Mutational analysis of a nanobody designed against C-C motif chemokine 27a

The target was C-C motif chemokine 27a from Syngnathinae.

Target sequence: MDLKVTAVTLCLCALAFHSTEGGFPKCCVKTRDSVPRFKLMMVRKWHMQESSGPCDINAFVLYVAGRRKPICAHPKVRIHLKQVRRQIMQMKRRKSAEMQ

Starting nanobody (VHH), numbered sequentially like the target: QVQLQESGGGLVQPGSSLRLSCAASGFTFSSHSMHWVRQAPGKGPEWVSIIRKDPGNKGYATSVKGRFSISRDNPSKTLYLQMNSLRPEDSAVYYCARLEAYYDSSGDHPLGVYIRGQGTQVTVSS

Predicted starting complex, target first:
């Protein structure tokens, strides 16, 4: 009569091969050194993965529009993202001035 | 071929201790970080602890820090979790786990997926 124990057992066999949602971190296990500019232009959010916590490596995790899975990038790519974001903001300011 | 087998769970009273074990096979145990995760009824999985290749390099979830201690014995390919001062909220199925790189057709997203065993039930109840 322990439905909770039975349900937990069945669910947890599935975790062996697939990431599931929940309260534990999803870790990058390796990174790429560069990300194409067009993908950086579509980044919606990002965060740093720290090797001091539950994950083994430092990584710059990028969430790109239209993709379910993030891109695992080397932390140095953060500089490249900042450059792309600055250029986008400058272009928006120029367009606003031209419309006046 | 990677196999992980947890044992040592049981029904205990609050304040009790338990020691969980995980027997590993099918991979070079000493070259991987190992984790404990748990799942309580009706909840998603919760990360508990990590021990890295250097066994002195450990991490714990805030909810268990100071009460739980992770360790490993590389010659016997065994991972341990010493759980002290157990509380009812520690009741869950406990899994040992290893991160493995996930390769999809795109090749752009090398997130790890956890490989884990069948788990061992820990129930803390008066």
């Amino acid at each position: 009569m322990d439905l909770k124990v039975t349900a937990v057992t069945l669910c947890l066999c599935a975790l062996a091969f697939h990431s599931t949602e929940g309260g534990f971190p999803k870790c990058c296990v390796k990174t790429r050194d560069s990300v194409p500019r067009f993908k950086l232009m579509m980044v919606r959010k990002w965060h740093m993965q720290e090797s001091s916590g539950p994950c083994d490596i430092n990584a710059f995790v990028l969430y790109v529009a239209g993709r379910r899975k993030p891109i695992c990038a080397h932390p140095k790519v953060r500089i490249h993202l900042k450059q792309v974001r600055r250029q986008i903001m400058q272009m928006k300011r120029r367009k606003s001035a031209e419309m006046q | 071929q990677v196999q992980l087998q947890e044992s040592g769970g049981g029904l205990v009273q609050p304040g009790s201790s338990l020691r969980l074990s995980c027997a590993a096979s099918g991979f070079t145990f000493s070259s991987h970080s190992m984790h404990w995760v748990r799942q309580a009824p009706g909840k998603g999985p919760e990360w508990v602890s990590i021990i890295r290749k250097d066994p002195g390099n450990k991490g714990y979830a805030t909810s268990v820090k100071g009460r739980f201690s992770i360790s490993r014995d590389n010659p016997s390919k065994t991972l341990y979790l010493q759980m002290n001062s157990l509380r009812p909220e520690d009741s869950a199925v406990y899994y040992c786990a290893r991160l493995e790189a996930y390769y999809d057709s795109s090749g752009d997203h090398p997130l790890g997926v956890y490989i884990r065993g069948q788990g061992t039930q820990v129930t803390v109840s008066s």

All structures and binding outcomes described here were computed, not measured.

Step 1 introduced Tyr102Asp/Ser106Glu into the binder's CDR3, where Tyr102 had only grazed target Lys69 and Ser106 had no stable partner. The pair was expected to help and became the running best. In a shifted pose, Asp102 formed a salt bridge with target Lys69, Glu106 formed one with target Arg67, and binder His109 gained a main-chain hydrogen bond to target Cys72. The acids probably suited this basic patch, although neither could be credited alone.

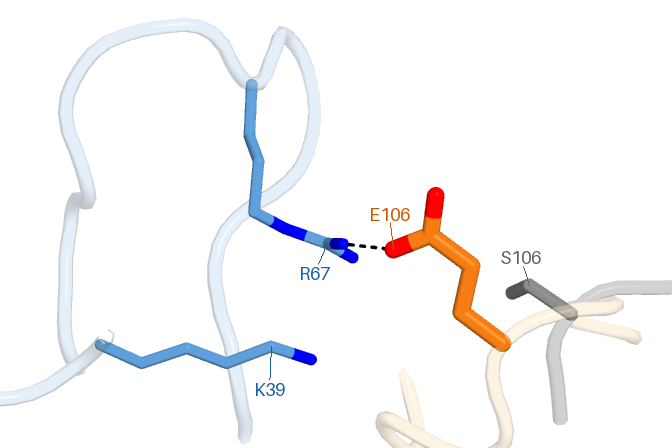
Ser106Glu with target Lys39 and Arg67; the old side chain is gray, the new one orange and target residues blue. Dashes in these pictures mark polar contacts in a single prediction; a bond that most other predictions lack is treated as absent in the text.

Step 2, Leu111Asp, replaced a CDR3 leucine that lay against target Lys26, Cys27, Cys28 and Pro70. By the model, the variant was less likely to bind, and it was set aside. The pose moved, Asp111 made only glancing contacts, and binder Asp108 lost its salt bridges to target Lys39 and Arg67. A carboxylate was presumably costly to bury on this largely nonpolar surface.

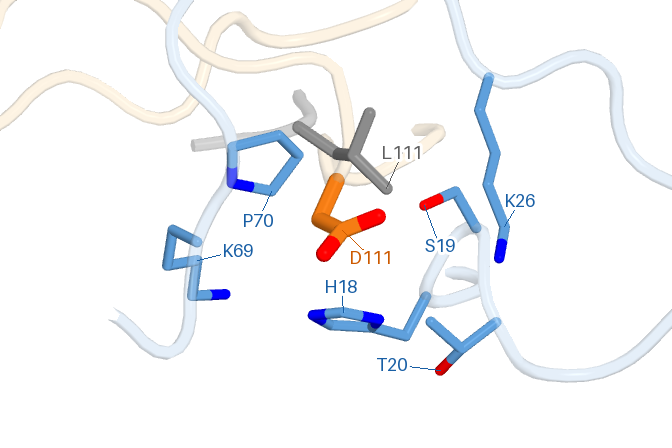
Leu111Asp, overlaid in the new pose, with target His18, Ser19, Thr20, Lys26, Lys69 and Pro70.

Step 3 was His109Tyr in CDR3. The histidine had rested on target Lys30 and Thr31 while its backbone bonded to that of target Cys72. The mutation was expected to help greatly and was carried forward. Tyr109 kept these contacts and also reached target Arg32, while binder Glu106 gained a salt bridge to target Lys39. The larger ring probably covered more of the aliphatic portions of the target's side chains.

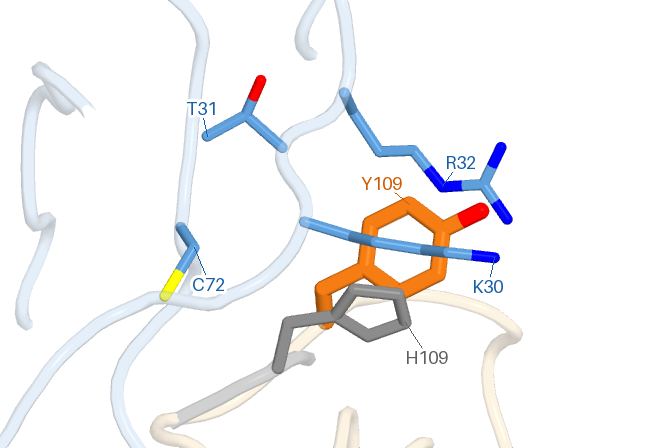
His109Tyr with target Lys30, Thr31, Arg32 and Cys72.

In step 4, Glu106Arg reversed the charge of the CDR3 residue that bridged target Lys39 and Arg67. The model made binding far less likely, so glutamate stayed. Arg106 lost both bridges and sat close to target Arg67, suggesting that repulsion had replaced attraction.

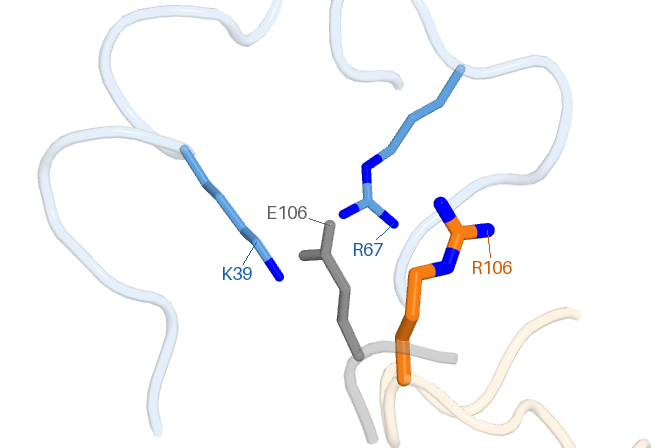
Glu106Arg with target Lys39 and Arg67.

Step 5, Asp104Ser, removed a CDR3 carboxylate paired with target Arg67. It was expected to hurt considerably and was not kept. Ser104 found no lasting contact, and the bridge from binder Glu106 to target Lys39 also disappeared. A short neutral side chain apparently could not hold this part of the loop against the basic patch.

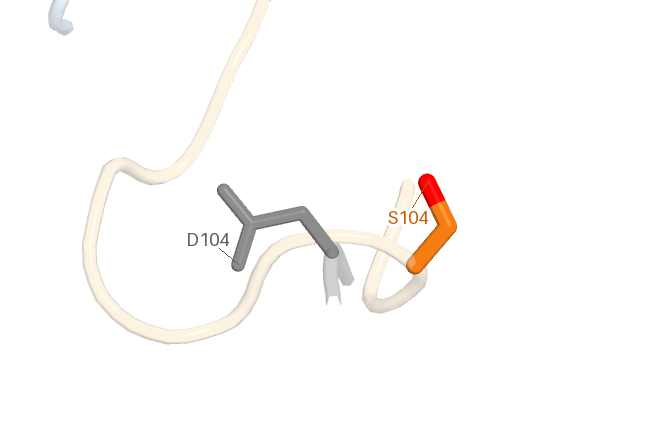
Asp104Ser, overlaid in the new pose, with no target residues drawn.

Step 6 tested Gly107Asp at a CDR3 glycine whose backbone hydrogen-bonded to target Arg32. This variant was much less likely to bind, by the model, and was dropped. Asp107 paired with target Arg67, but binder Ala101 left target Val29 and binder Glu106 lost target Lys39. Adding a side chain may have disturbed the loop more than the new salt bridge could repay.

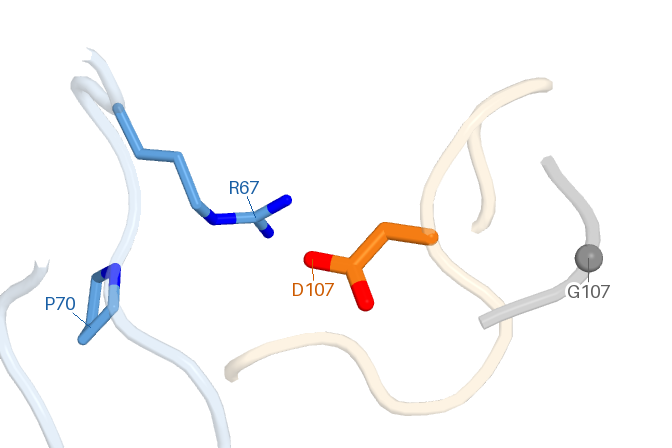
Gly107Asp, overlaid in the new pose, with target Arg67 and Pro70.

Step 7 combined Tyr103Arg/Tyr109Asn in CDR3. Tyr103 had hydrogen-bonded to target Lys30, and Tyr109 had covered target Lys30 to Arg32 and bonded to the Cys72 backbone. The pair was expected to hurt badly, and both tyrosines were retained. In an altered pose, Arg103 had no stable partner, Asn109 only brushed target Lys69, and binder Arg52 lost its salt bridge to target Asp56. Lost aromatic surface was a plausible cause, but the two mutations were not separated.

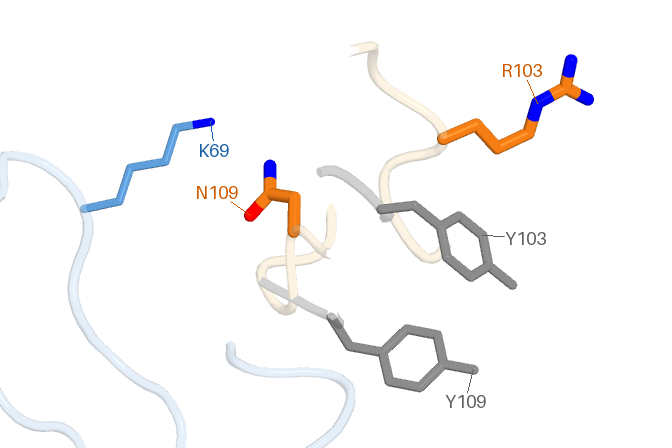
Tyr103Arg/Tyr109Asn, overlaid in the new pose, with target Lys69.

Step 8, Ser33Thr, changed a CDR1 residue that hydrogen-bonded to target Asp56. Modelled binding became less likely, leaving the running best unchanged. Thr33 preserved the bond and added packing against the same aspartate, so the contacts did not explain the result.

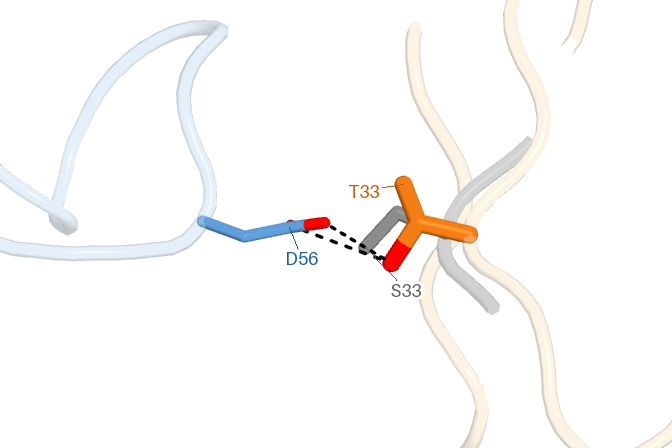
Ser33Thr with target Asp56.

Step 9 made Asp104Trp/Gly112Phe in CDR3, where Asp104 had paired with target Arg67 and Gly112 had shared a main-chain hydrogen bond with target Cys27. The variant was far less likely to bind, by the model, and was discarded. It could not be placed reliably on the target, so its contacts were unknown. Either the lost charge or the added bulk could have contributed.

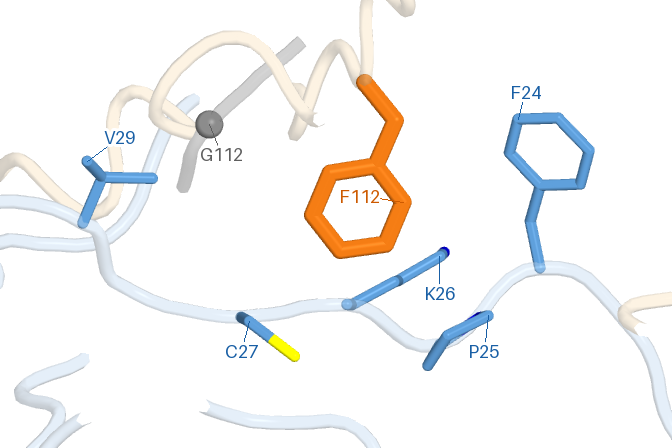
Gly112Phe of the double mutant, laid onto the earlier pose, with target Phe24, Pro25, Lys26, Cys27 and Val29.

In step 10, Asp102Trp/Leu111Asp replaced the CDR3 acid paired with target Lys69 and the leucine lying on target Lys26 to Cys28 and Pro70. The combination was expected to hurt severely and was not adopted. No dependable pose emerged. Leu111Asp had been unfavorable alone in an earlier background and probably contributed, while the share of Asp102Trp remained unknown.

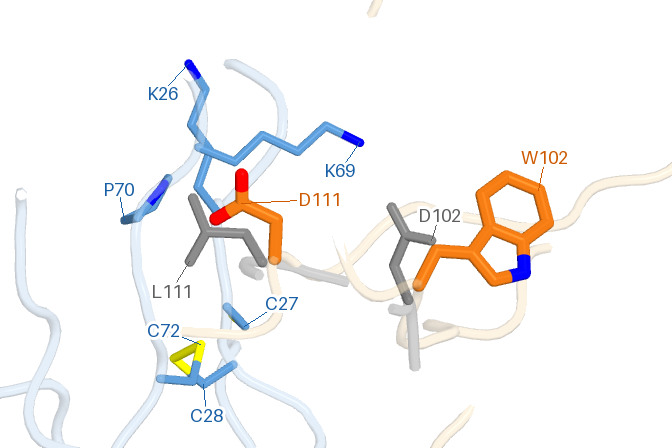
Asp102Trp/Leu111Asp, laid onto the earlier pose, with target Lys26, Cys27, Cys28, Lys69, Pro70 and Cys72.

Step 11, Gly107Ser, returned to the glycine whose backbone bonded to target Arg32. The model rated binding much less likely, and glycine remained. The pose shifted, Ser107 scarcely reached Arg32, and binder Ala101, Asp104 and Glu106 lost contacts with target Val29, Arg67 and Lys39, respectively. That so small a side chain did this suggested a loop shape dependent on glycine's backbone freedom.

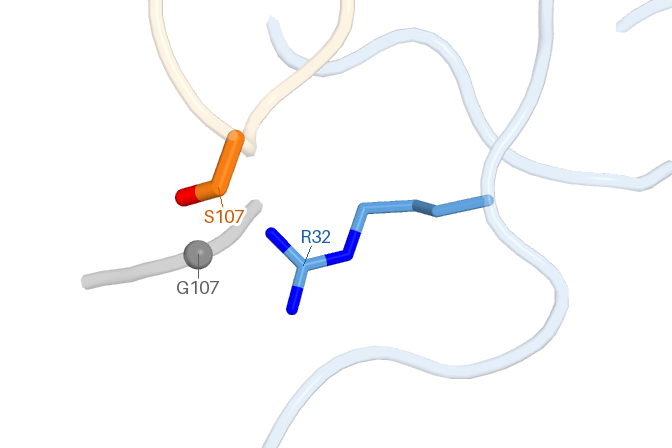
Gly107Ser with target Arg32.

Step 12 introduced Asp108Lys/Tyr114Arg into CDR3. Asp108 had bridged target Arg32, Lys39 and Arg67 and touched Ile71; Tyr114 had lain on target Phe24 and Pro25 and bonded to the proline's backbone. The pair was expected to hurt greatly and was rejected. The model gave no trustworthy pose. Repulsion from the basic cluster and loss of aromatic packing were both plausible, but could not be told apart.

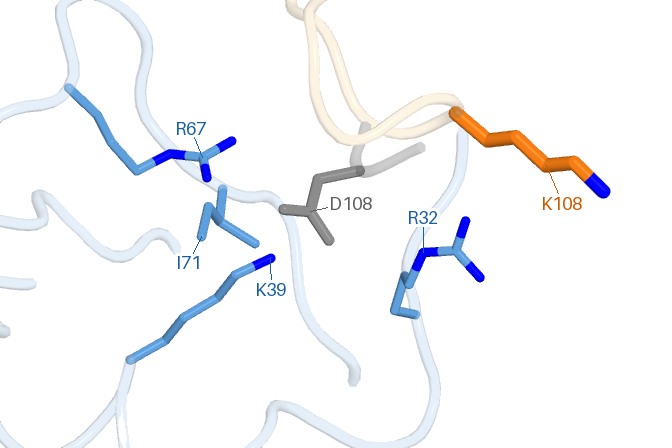
Asp108Lys, laid onto the earlier pose, with target Arg32, Lys39, Arg67 and Ile71.

Step 13, Gly107Tyr, put an aromatic ring at the CDR3 position that bonded through its backbone to target Arg32. Binding was far less likely by the model, and the running best stood. Tyr107 settled against target Arg67 and Lys69, but binder Ala101, Asp104 and Glu106 lost the same contacts as with serine. Acidic, small and aromatic replacements had all fared poorly, pointing to a need for glycine itself.

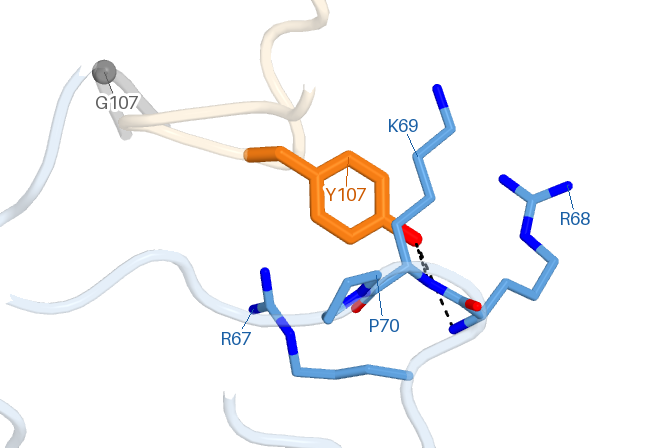
Gly107Tyr, overlaid in the new pose, with target Arg67, Arg68, Lys69 and Pro70.

Step 14 tested Gly112Phe alone, at the CDR3 glycine bonded to the backbone of target Cys27. It was expected to hurt substantially and was not kept. No reliable pose was found, showing that this mutation could produce the outcome of step 9 without Asp104Trp. The closely paired main chains probably left no room for a ring.

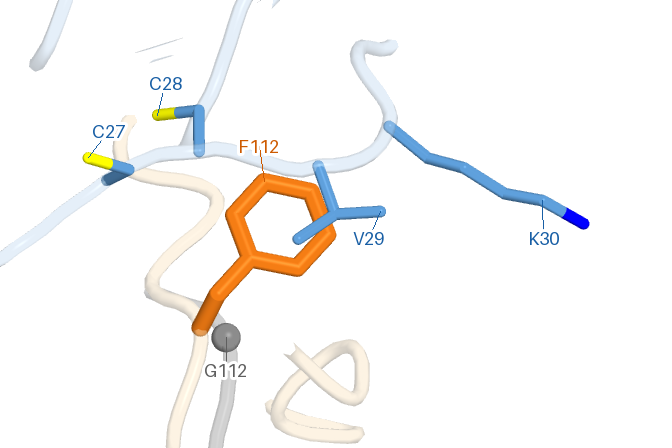
Gly112Phe, laid onto the earlier pose, with target Cys27, Cys28, Val29 and Lys30.

Step 15 was Arg52Trp in CDR2. The arginine had hydrogen-bonded to the backbone of target Ser51, Gly53 and Cys55 and formed a salt bridge with Asp56. The model judged the variant less likely to bind, so arginine was retained. Trp52 merely leaned on target Ser51 and Asp56, and this packing apparently did not make up for the polar network of the guanidinium group.

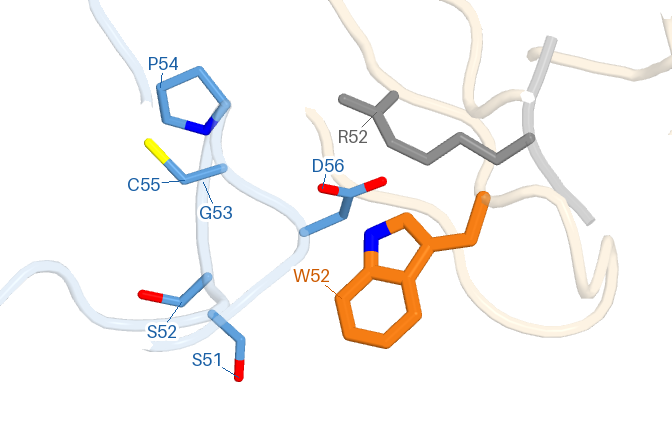
Arg52Trp with target Ser51 through Asp56.

In step 16, Gly112Ile placed a branched aliphatic residue where the binder's main chain bonded to target Cys27. It was expected to hurt markedly and was set aside. As with phenylalanine, the complex could not be modelled with confidence, consistent with a site that needs glycine's small size or flexibility.

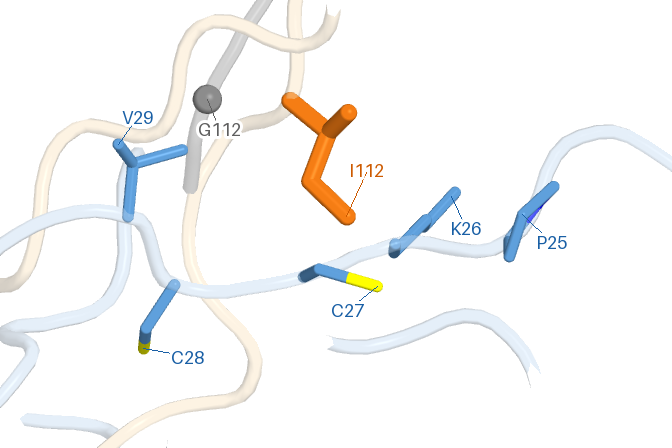
Gly112Ile, laid onto the earlier pose, with target Pro25 through Val29.

Step 17, Pro110Ser, replaced a CDR3 proline that rested against target Lys69. The variant was more likely to bind, by the model, and became the running best. Ser110 kept that contact and added a hydrogen bond to the backbone of target Pro70. Binder Tyr103 and Asp104 also gained contacts with target Lys69, although binder Leu111 lost target Cys28. Serine can donate hydrogen bonds where proline cannot, which may explain the gain.

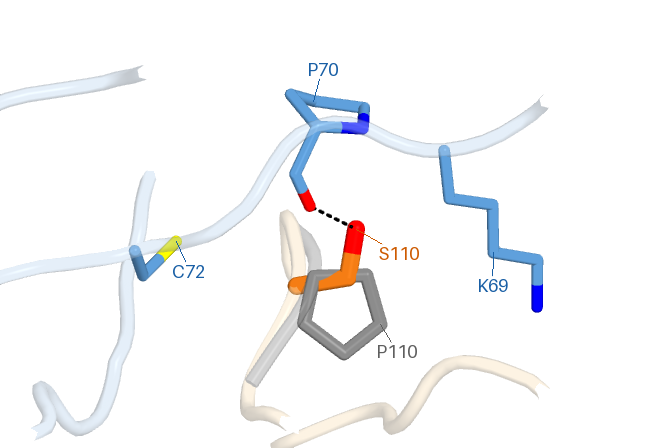
Pro110Ser with target Lys69, Pro70 and Cys72.

The best design overall carried Tyr102Asp/Ser106Glu/His109Tyr/Pro110Ser. By the model it was far more likely to bind than the starting nanobody, and its interface was predicted with confidence.

Final sequence: QVQLQESGGGLVQPGSSLRLSCAASGFTFSSHSMHWVRQAPGKGPEWVSIIRKDPGNKGYATSVKGRFSISRDNPSKTLYLQMNSLRPEDSAVYYCARLEADYDSEGDYSLGVYIRGQGTQVTVSS

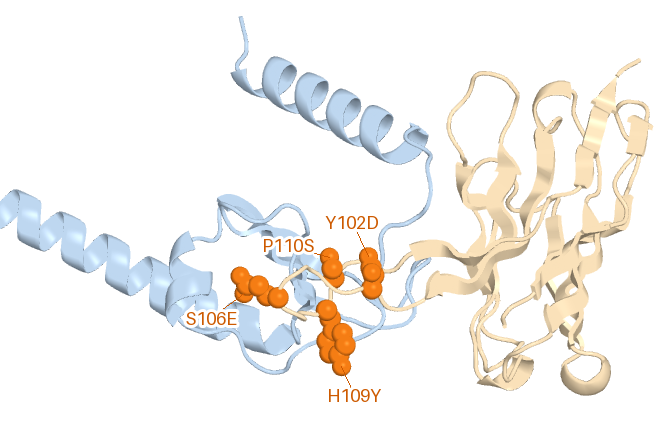
The final complex, with the target pale blue, the binder pale orange and side chains that differ from the start as orange spheres.

Against this target, the predictions favored an acidic CDR3, with binder Asp102, Asp104, Glu106 and Asp108 facing the basic patch of target Arg32, Lys39, Arg67 and Lys69. In the same loop they favored tyrosine at 109 across target Lys30 to Arg32, a hydrogen-bonding serine at 110, and a nonpolar leucine at 111 against target Cys27 and Pro70. Around target Asp56, binder Arg52 was preferred to tryptophan and Ser33 to threonine. Binder Tyr114, Val37, Pro45, Trp47 and Ile50 supplied nonpolar cover for target Phe24, Pro25 and Pro54, although none was tested alone. The predictions disfavored removing or reversing the loop's negative charges, putting an acid at 111, and replacing Gly107 or Gly112, where every side chain tried was expected to hurt greatly.